# Designing a nanobody against dihydrofolate reductase

The target is dihydrofolate reductase from Bacteroidota: MKVTVIANISANGRILIADNPHHQLPPEAMEFYVQFVRQVGNIVIGLKTFENFLKFPKEVKELFKGVEIIILSDKPYTVDGYKTVSSPEEAVEYMSGKDVQEIAIGGGAGTFNAFIDKDLVTDIYFNVNPIITGAGAILGNNSELHSKFKYKEQILKNGFVQLHLAKEGIKTNL

The starting nanobody, numbered sequentially rather than by an antibody scheme, is: DVQLVESGGGLVQPGGSLRLSCAASESGLHLYFIAWYRQGPGEQRELVAVIFTNDDLYYADSVKGRFTISRDNAKNMVYLLMSNLRPEDTAVYYCNRLFHEPWGQGTQVTVSS

Computed backbone of the complex, before any changes:
């Protein structure tokens, strides 16, 4: 099963949110997010990201119709029509039971790091924006984790470079 | 920015059909997410259909099964084929890149007996 993170980041590795006061994300970043999530058919997001999704215009929310939205929360939370999980492992287990081949991890920072820090991520799309900022969370908070990826693709888009990283094969380092 | 020009609107009877066209000022229209929107009298603009770069499609529930969005890469065109038209489909129709501004002038579709 693929577990794929989609993150907008600064050139110095800070997570960029859609309403960042110092950098407006280009429309192409949202276009990719929508296309990828629709293709995968699901997305795992944190509670704050879910609350922001509910505030989106109807036309934006309609683009996610048919997508299973799963809420990651370490606190009790229930909304009719949405699955809530308490851990990244529960999300993977839930989706494995549904014969799903890929899980999209949509953020925010806490959700990205919950999956990264447990070494559950198999694929990453980074939209690298040409800004250096001291604001925003850093991806990866587990100092004991050393996970290696390979570049699969890099594409210059309007306003950012998109990198696709994937884990491949079994490492035999000696 | 790419410039997009809508055409093909007109007056049609209920149950009729029209094909709207979206022409780009630059080649490479297939590299963009192209959306049709509409705005009826006194209404907010609504998303009608989208064609994505991987040819995935979106349709609003109000038009699903009646409208078809398509792309002709050789002609650098996107089309909206509207069938079984109803009076409530009366609107100015706009094509644009998904999530982009500004808007063109649009093309008027009027469905009236």
């Amino acid at each position: 099963m693929k577990v794929t993170v989609i993150a907008n980041i600064s050139a110095n590795g800070r997570i960029l949110i859609a309403d960042n006061p110092h950098h407006q994300l280009p429309p192409e970043a949202m276009e990719f997010y929508v296309q990828f999530v629709r293709q995968v058919g699901n997305i795992v997001i944190g509670l704050k990201t879910f609350e922001n999704f509910l505030k989106f215009p109807k036309e934006v929310k309609e683009l996610f119709k048919g997508v299973e939205i799963i809420i990651l929360s370490d606190k009790p939370y229930t909304v009719d029509g949405y699955k809530t999980v308490s851990s990244p492992e529960e999300a993977v287990e839930y989706m494995s039971g549904k014969d799903v081949q890929e899980i999209a991890i949509g953020g925010g920072a806490g959700t990205f790091n919950a999956f990264i820090d447990k070494d559950l991520v198999t694929d990453i799309y980074f939209n690298v924006n040409p800004i250096i900022t001291g604001a925003g969370a850093i991806l990866g908070n587990n100092s004991e984790l050393h996970s290696k990826f390979k570049y699969k693709e890099q594409i210059l888009k309007n306003g950012f470079v998109q990198l696709h990283l994937a884990k491949e094969g079994i490492k035999t380092n000696l | 920015d790419v410039q997009l020009v809508e055409s093909g609107g007109g007056l049609v009877q209920p149950g009729g059909s029209l094909r709207l066209s979206c022409a780009a000022s630059e080649s490479g229209l297939h590299l963009y997410f192209i959306a049709w929107y509409r705005q009826g009298p006194g209404e907010q603009r609504e998303l009608v259909a989208v064609i994505f770069t991987n040819d995935d499609l979106y349709y609003a529930d109000s038009v699903k099964g009646r409208f078809t969005i398509s792309r002709d890469n050789a002609k650098n065109m996107v089309y909206l084929l509207m069938s079984n038209l109803r009076p409530e489909d009366t609107a100015v129709y706009y094509c644009n890149r998904l999530f982009h501004e500004p808007w063109g002038q649009g093309t008027q579709v009027t469905v009236s007996s």

All structures and binding effects here are computer predictions, not measurements.

## CDR3 and the aromatic contacts

Problem: What happens with F33W in CDR1, plus F99Y and H100Y in CDR3?

Solution: The candidate is a much poorer predicted binder and cannot be placed reliably. Originally, nanobody Phe33 meets target Glu31 and Gln35, Phe99 nestles against target Met30, Glu31, Val34 and Leu63, and His100 touches target Pro27. The larger rings may not fit.

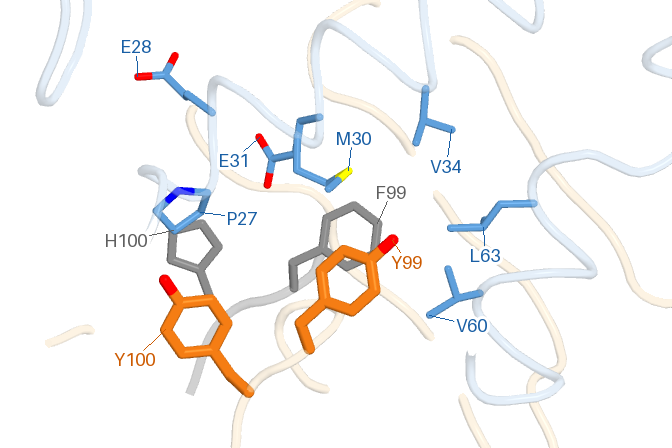
F99Y and H100Y near target Pro27, Met30, Val34 and Leu63, with old side chains gray, new ones orange and target residues blue. The close-ups each come from a single predicted structure, whose polar contacts are dashed; the description keeps to bonds found in a majority of the models.

Problem: How do R97E and H100A in CDR3 compare with the start?

Solution: They are expected to hurt, and the pose becomes uncertain. Glutamate probably repels target Glu28 and Glu31, which formed salt bridges with nanobody Arg97, while alanine removes the ring touching target Pro27.

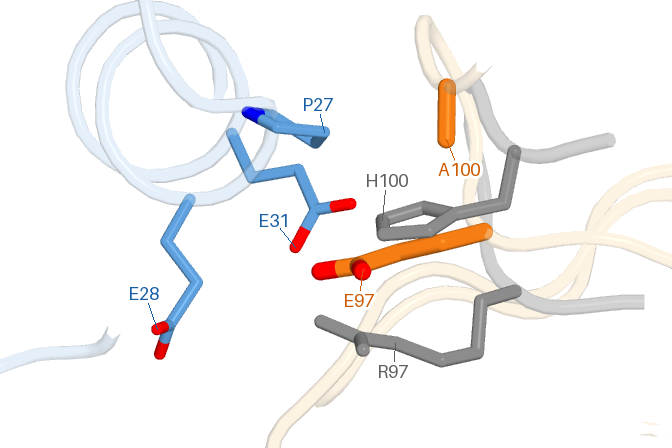
R97E and H100A near target Pro27, Glu28 and Glu31.

Problem: What about F33P with Y58F in CDR2?

Solution: The modelled interface improves greatly, making this the best design so far. Nanobody Pro33 keeps contact with target Glu31 but not Gln35, which now rests against nanobody Thr53 instead of Asn54. Phe58, like tyrosine, touches target Glu62 and Leu63. Reduced crowding or losing the hydroxyl could explain the gain.

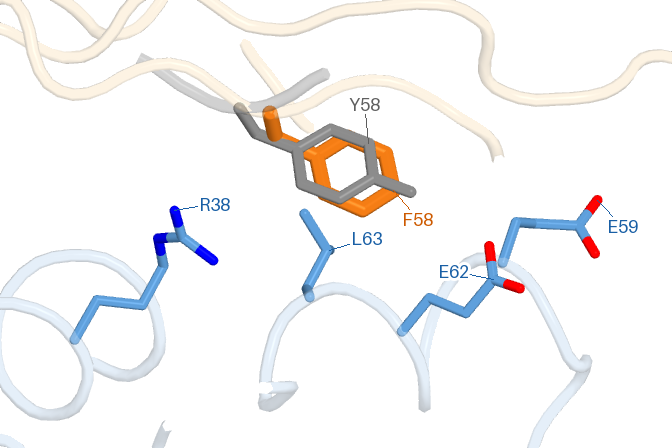
Y58F near target Glu62 and Leu63.

## CDR2 and its neighbours

Problem: With Pro33 and Phe58 carried forward, what do T53L in CDR2 and R97N do?

Solution: Predicted binding is much poorer, with no dependable pose. Leucine lacks the hydroxyl of nanobody Thr53, which hydrogen-bonds to target Gln35, and neutral asparagine cannot form salt bridges with target Glu28 and Glu31.

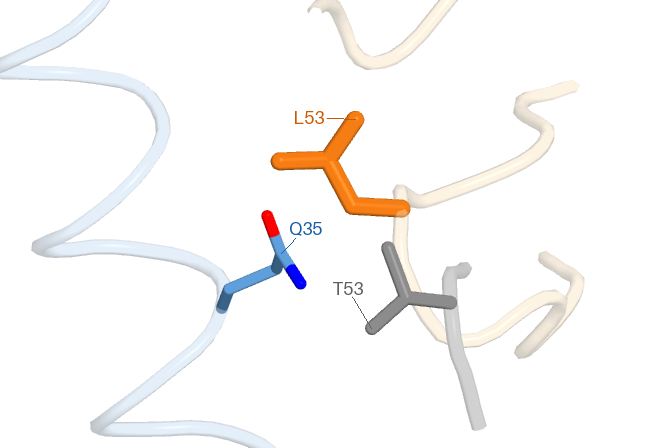
T53L beside target Gln35.

Problem: How does CDR2 respond to V50T, D56N and L57M?

Solution: The modelled interface deteriorates sharply. Target Arg38 loses both its salt bridge to nanobody Asp56 and its backbone hydrogen bond with residue 57, a likely cause. Position 50 only grazes target Leu63 either way.

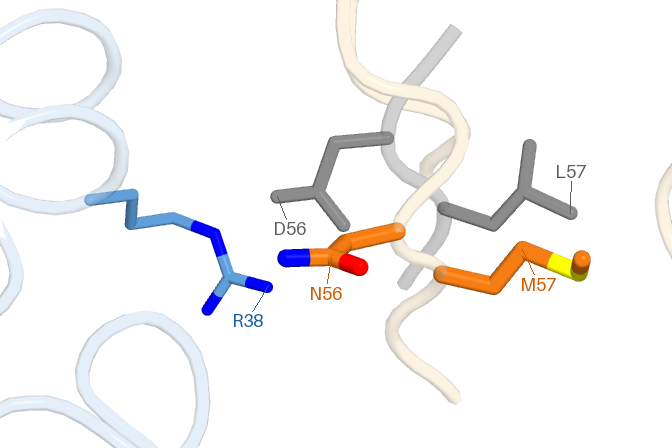
L57M and D56N beside target Arg38.

Problem: What follows from F52M in CDR2, with R97Q and F99Y?

Solution: These are expected to hurt badly, and no clear pose emerges. The nanobody loses the Phe52 ring lying against target Val34, Gln35 and Arg38, along with Arg97's charge. Tyr99 also brings a hydroxyl to a largely hydrophobic patch.

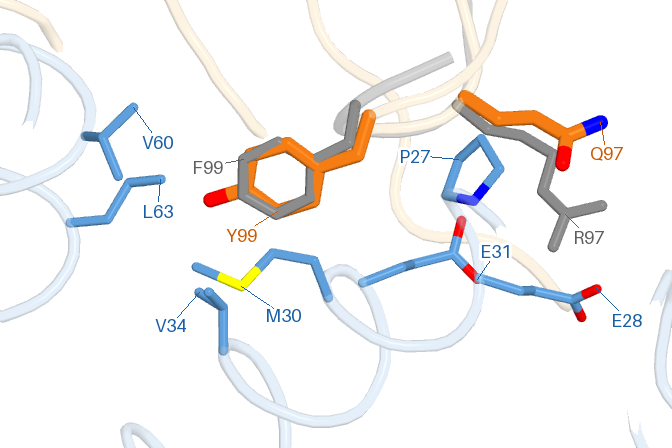
F99Y and R97Q, overlaid on the earlier pose, near target Glu28, Met30, Glu31 and Leu63.

Problem: How does the combination P33S, F58N and H100W fare?

Solution: It is a poorer predicted binder. Nanobody Ser33 adds hydrogen bonds to target Glu31, and Asn58 adds one to target Arg38. However, Asn58 gives up target Glu62, Trp100 keeps target Pro27 but loses Glu28, and Arg97's salt bridge to Glu31 disappears. Extra hydrogen bonds need not mean a better design.

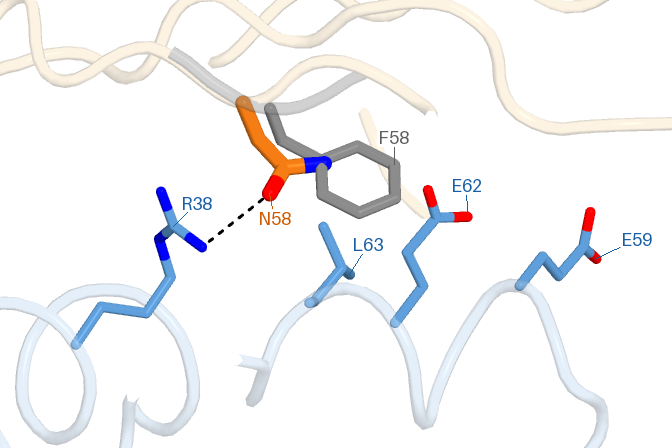
F58N near target Arg38, Glu62 and Leu63.

Problem: What is the effect of L57V and F99I?

Solution: The modelled interface deteriorates greatly. Nanobody Val57 loses the backbone bond to target Arg38. Ile99 reaches target Met30 and Leu63 but no longer Glu31 or Val34, suggesting that it covers the patch less well than a ring.

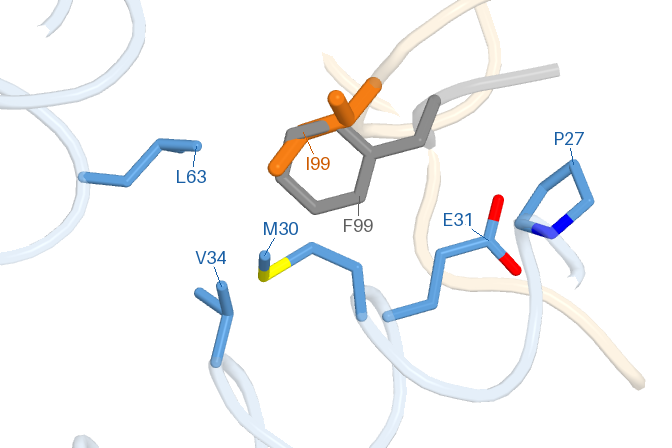
F99I near target Met30, Glu31, Val34 and Leu63.

Problem: Where do F52G, T53I and F99L lead?

Solution: They give a far poorer predicted binder that cannot be positioned with confidence. Both nanobody rings flanking target Val34 are gone, as is the hydroxyl beside target Gln35. Any of these losses could matter.

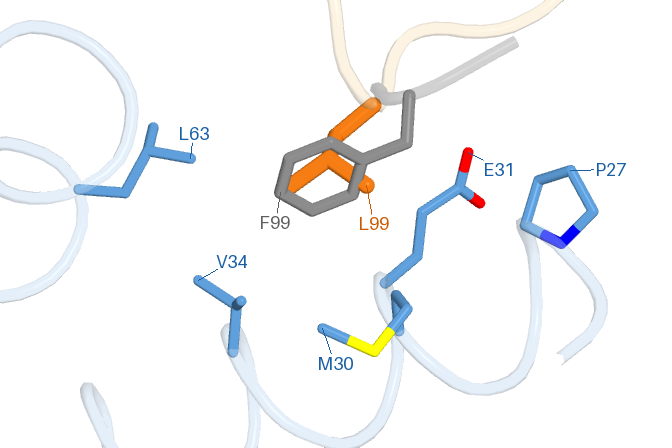
F99L near target Met30, Val34 and Leu63.

Problem: What do F52W, L57N and F58W do to CDR2?

Solution: They are expected to hurt considerably. The pose shifts, perhaps to accommodate the tryptophans. Nanobody Trp52 trades target Val34 and Arg38 for Glu31 and Leu63, while Trp58 keeps its partners. New framework contacts reach target Glu59, but the bonds from nanobody positions 53, 56 and 57 to target Gln35 and Arg38 vanish.

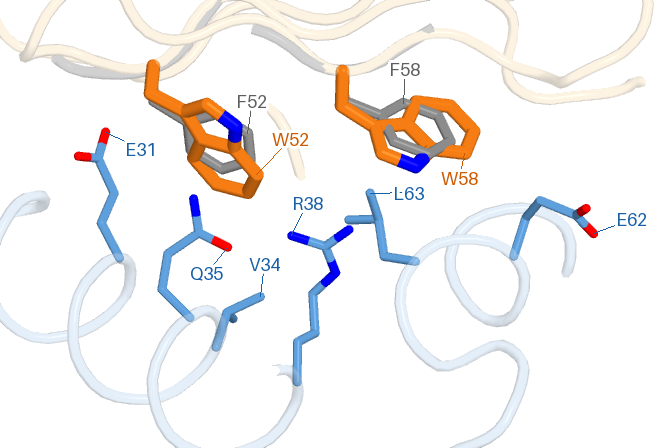
F52W and F58W near target Val34, Arg38, Glu62 and Leu63, with the old binder overlaid on the new pose.

## CDR1 and the surrounding loops

Problem: What comes of G28P and P33S in CDR1, with E101T in CDR3?

Solution: This better predicted binder becomes the best design so far. Nanobody Ser33 adds side-chain and backbone hydrogen bonds to target Glu31, although Arg97 loses its bridge there. Asn54 and His100 gain hydrogen bonds to target Gln39 and Glu28, respectively.

Nanobody positions 28 and 101 make no lasting target contact, but proline may stiffen CDR1, and threonine removes a negative charge facing an acidic target. Serine also appeared in a poorer candidate, so it cannot take sole credit.

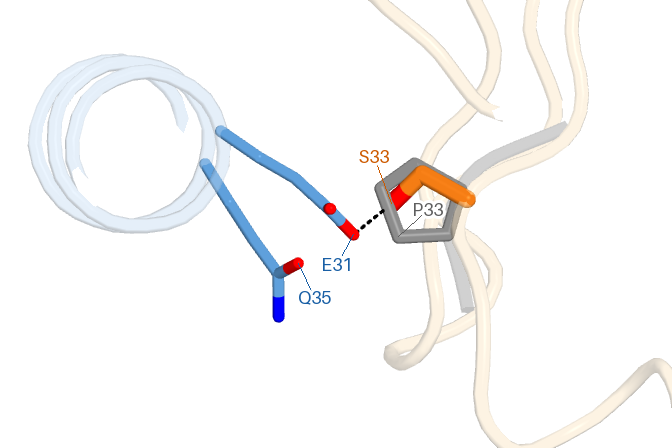
P33S near target Glu31 and Gln35.

Problem: With Pro28, Ser33 and Thr101 retained, how do T53S, L57S and F99Y perform?

Solution: The modelled interface deteriorates severely, leaving no trustworthy pose. The serines could in principle preserve the bonds to target Gln35 and Arg38. Suspicion falls partly on nanobody Tyr99, since all three candidates carrying it lack a reliable pose.

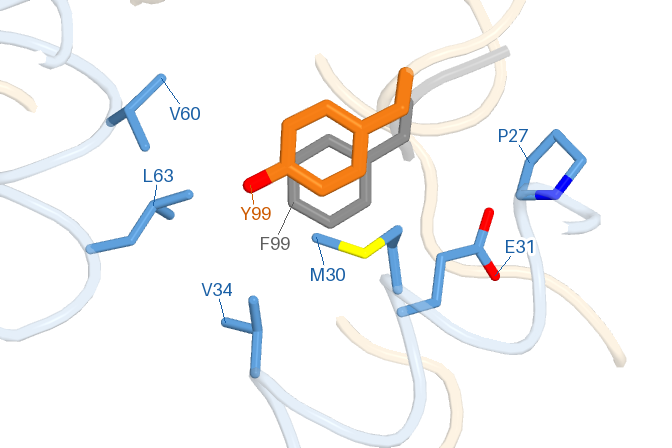
F99Y near target Met30, Val34, Val60 and Leu63.

Problem: What happens with S33Y, T53V and, also in CDR2, Y59E?

Solution: They are expected to hurt. Nanobody Tyr33 hydrogen-bonds to target Gln35 instead of Glu31, and Val53 bonds to Gln35 through backbone. Position 59 stays out of contact. Serine's bonds to Glu31 may be worth more than their replacements.

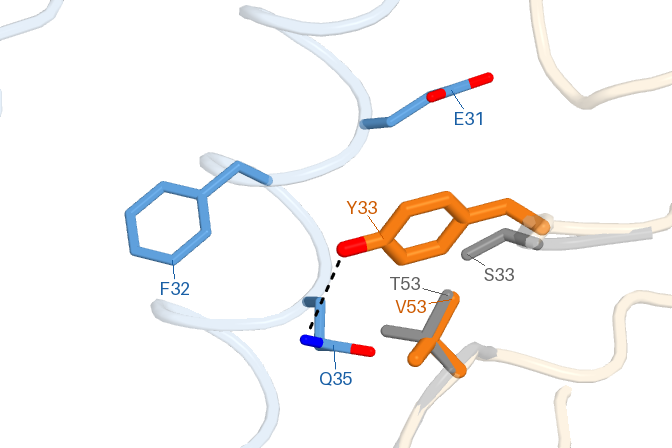
S33Y and T53V near target Glu31 and Gln35.

Problem: How about V50W and N54Y in CDR2, with L98V in CDR3?

Solution: The result is a much poorer predicted binder with an unresolved pose. Nanobody Val50 and Leu98 only brushed the target, whereas Asn54 touched target Gln35 and hydrogen-bonded to Gln39. The two bulky rings may crowd the interface.

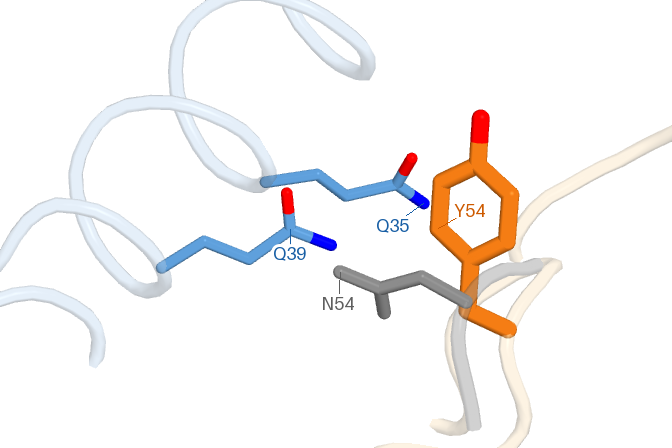
N54Y near target Gln35 and Gln39.

Problem: What do S33T and L57P change?

Solution: The modelled interface deteriorates. Nanobody Thr33 keeps the hydrogen bonds to target Glu31, and Pro57 keeps the backbone bond to target Arg38, so the contacts do not explain the decline.

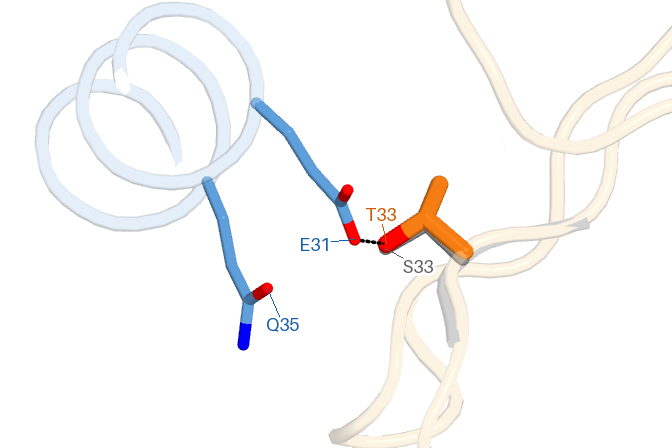
S33T near target Glu31 and Gln35.

Problem: What if S33P, F58Y and T101E restore earlier residues?

Solution: Predicted binding is poorer. Nanobody Tyr58 gains a hydrogen bond to target Glu62, but Pro33 loses those to target Glu31, and Asn54 lets go of target Gln35 and Gln39. Glu101 makes no steady contact. The lost bonds plausibly outweigh the new one.

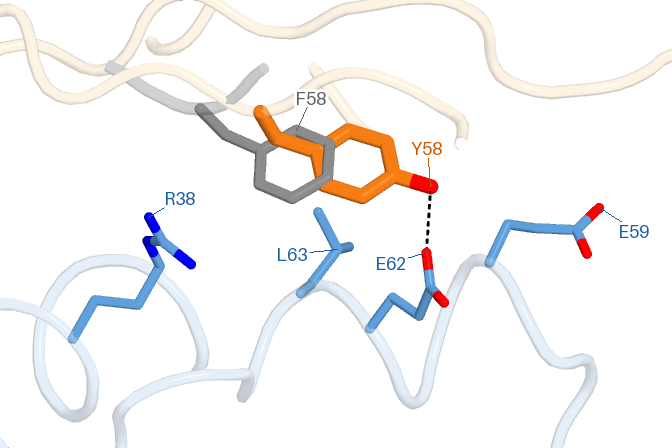
F58Y near target Glu62 and Leu63.

Problem: How do F52Y and D56S affect the design?

Solution: They are expected to hurt greatly, and no convincing pose remains. Nanobody Tyr52 adds a hydroxyl to the ring that lay against target Val34, Gln35 and Arg38, while serine cannot replace Asp56's salt bridge to Arg38.

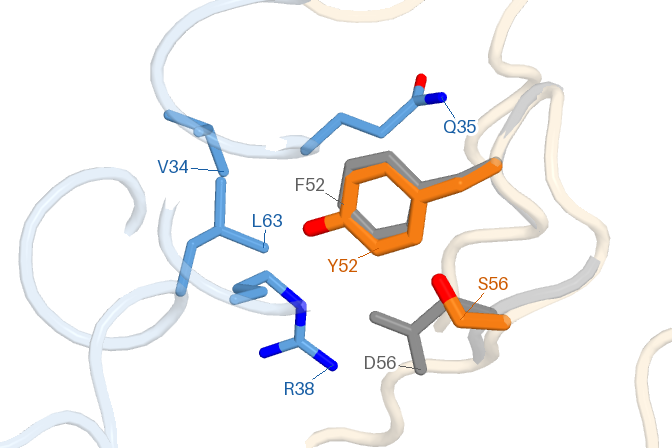
F52Y and D56S, overlaid on the earlier pose, near target Val34, Gln35 and Arg38.

## The whole interface

The best design overall carries G28P, F33S, Y58F and E101T. It is a much better predicted binder than the start, with a confidently modelled interface.

Its sequence is: DVQLVESGGGLVQPGGSLRLSCAASESPLHLYSIAWYRQGPGEQRELVAVIFTNDDLFYADSVKGRFTISRDNAKNMVYLLMSNLRPEDTAVYYCNRLFHTPWGQGTQVTVSS

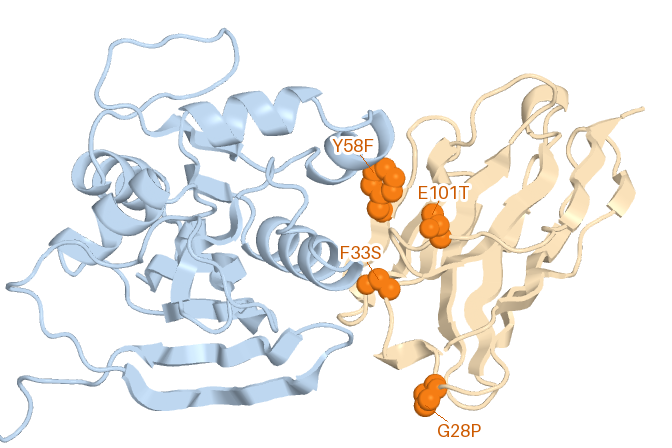
The final complex, with the target pale blue, the nanobody pale orange and mutated side chains as orange spheres.

Every candidate combines mutations, so preferences at single positions are inferences. The predictions favor phenylalanine at nanobody positions 52, 58 and 99, covering the helical surface around target Met30, Val34 and Leu63, with framework Leu47 alongside. Every candidate replacing Phe52 or Phe99 fares much worse.

Around these rings, the predictions favor complementary charges: nanobody Asp56 with target Arg38, Arg97 with target Glu28, and framework Asp61 with target Lys65. They also favor compact hydrogen-bonding residues: nanobody Ser33 for target Glu31, Thr53 for Gln35, Asn54 for Gln39 and His100 for Glu28. Leucine is preferred at nanobody position 57, where the backbone holds target Arg38.

On this predicted evidence, avoid neutralizing or reversing the charges at nanobody positions 56 and 97, adding hydroxyls to the three phenylalanines, or crowding CDR2 with larger rings.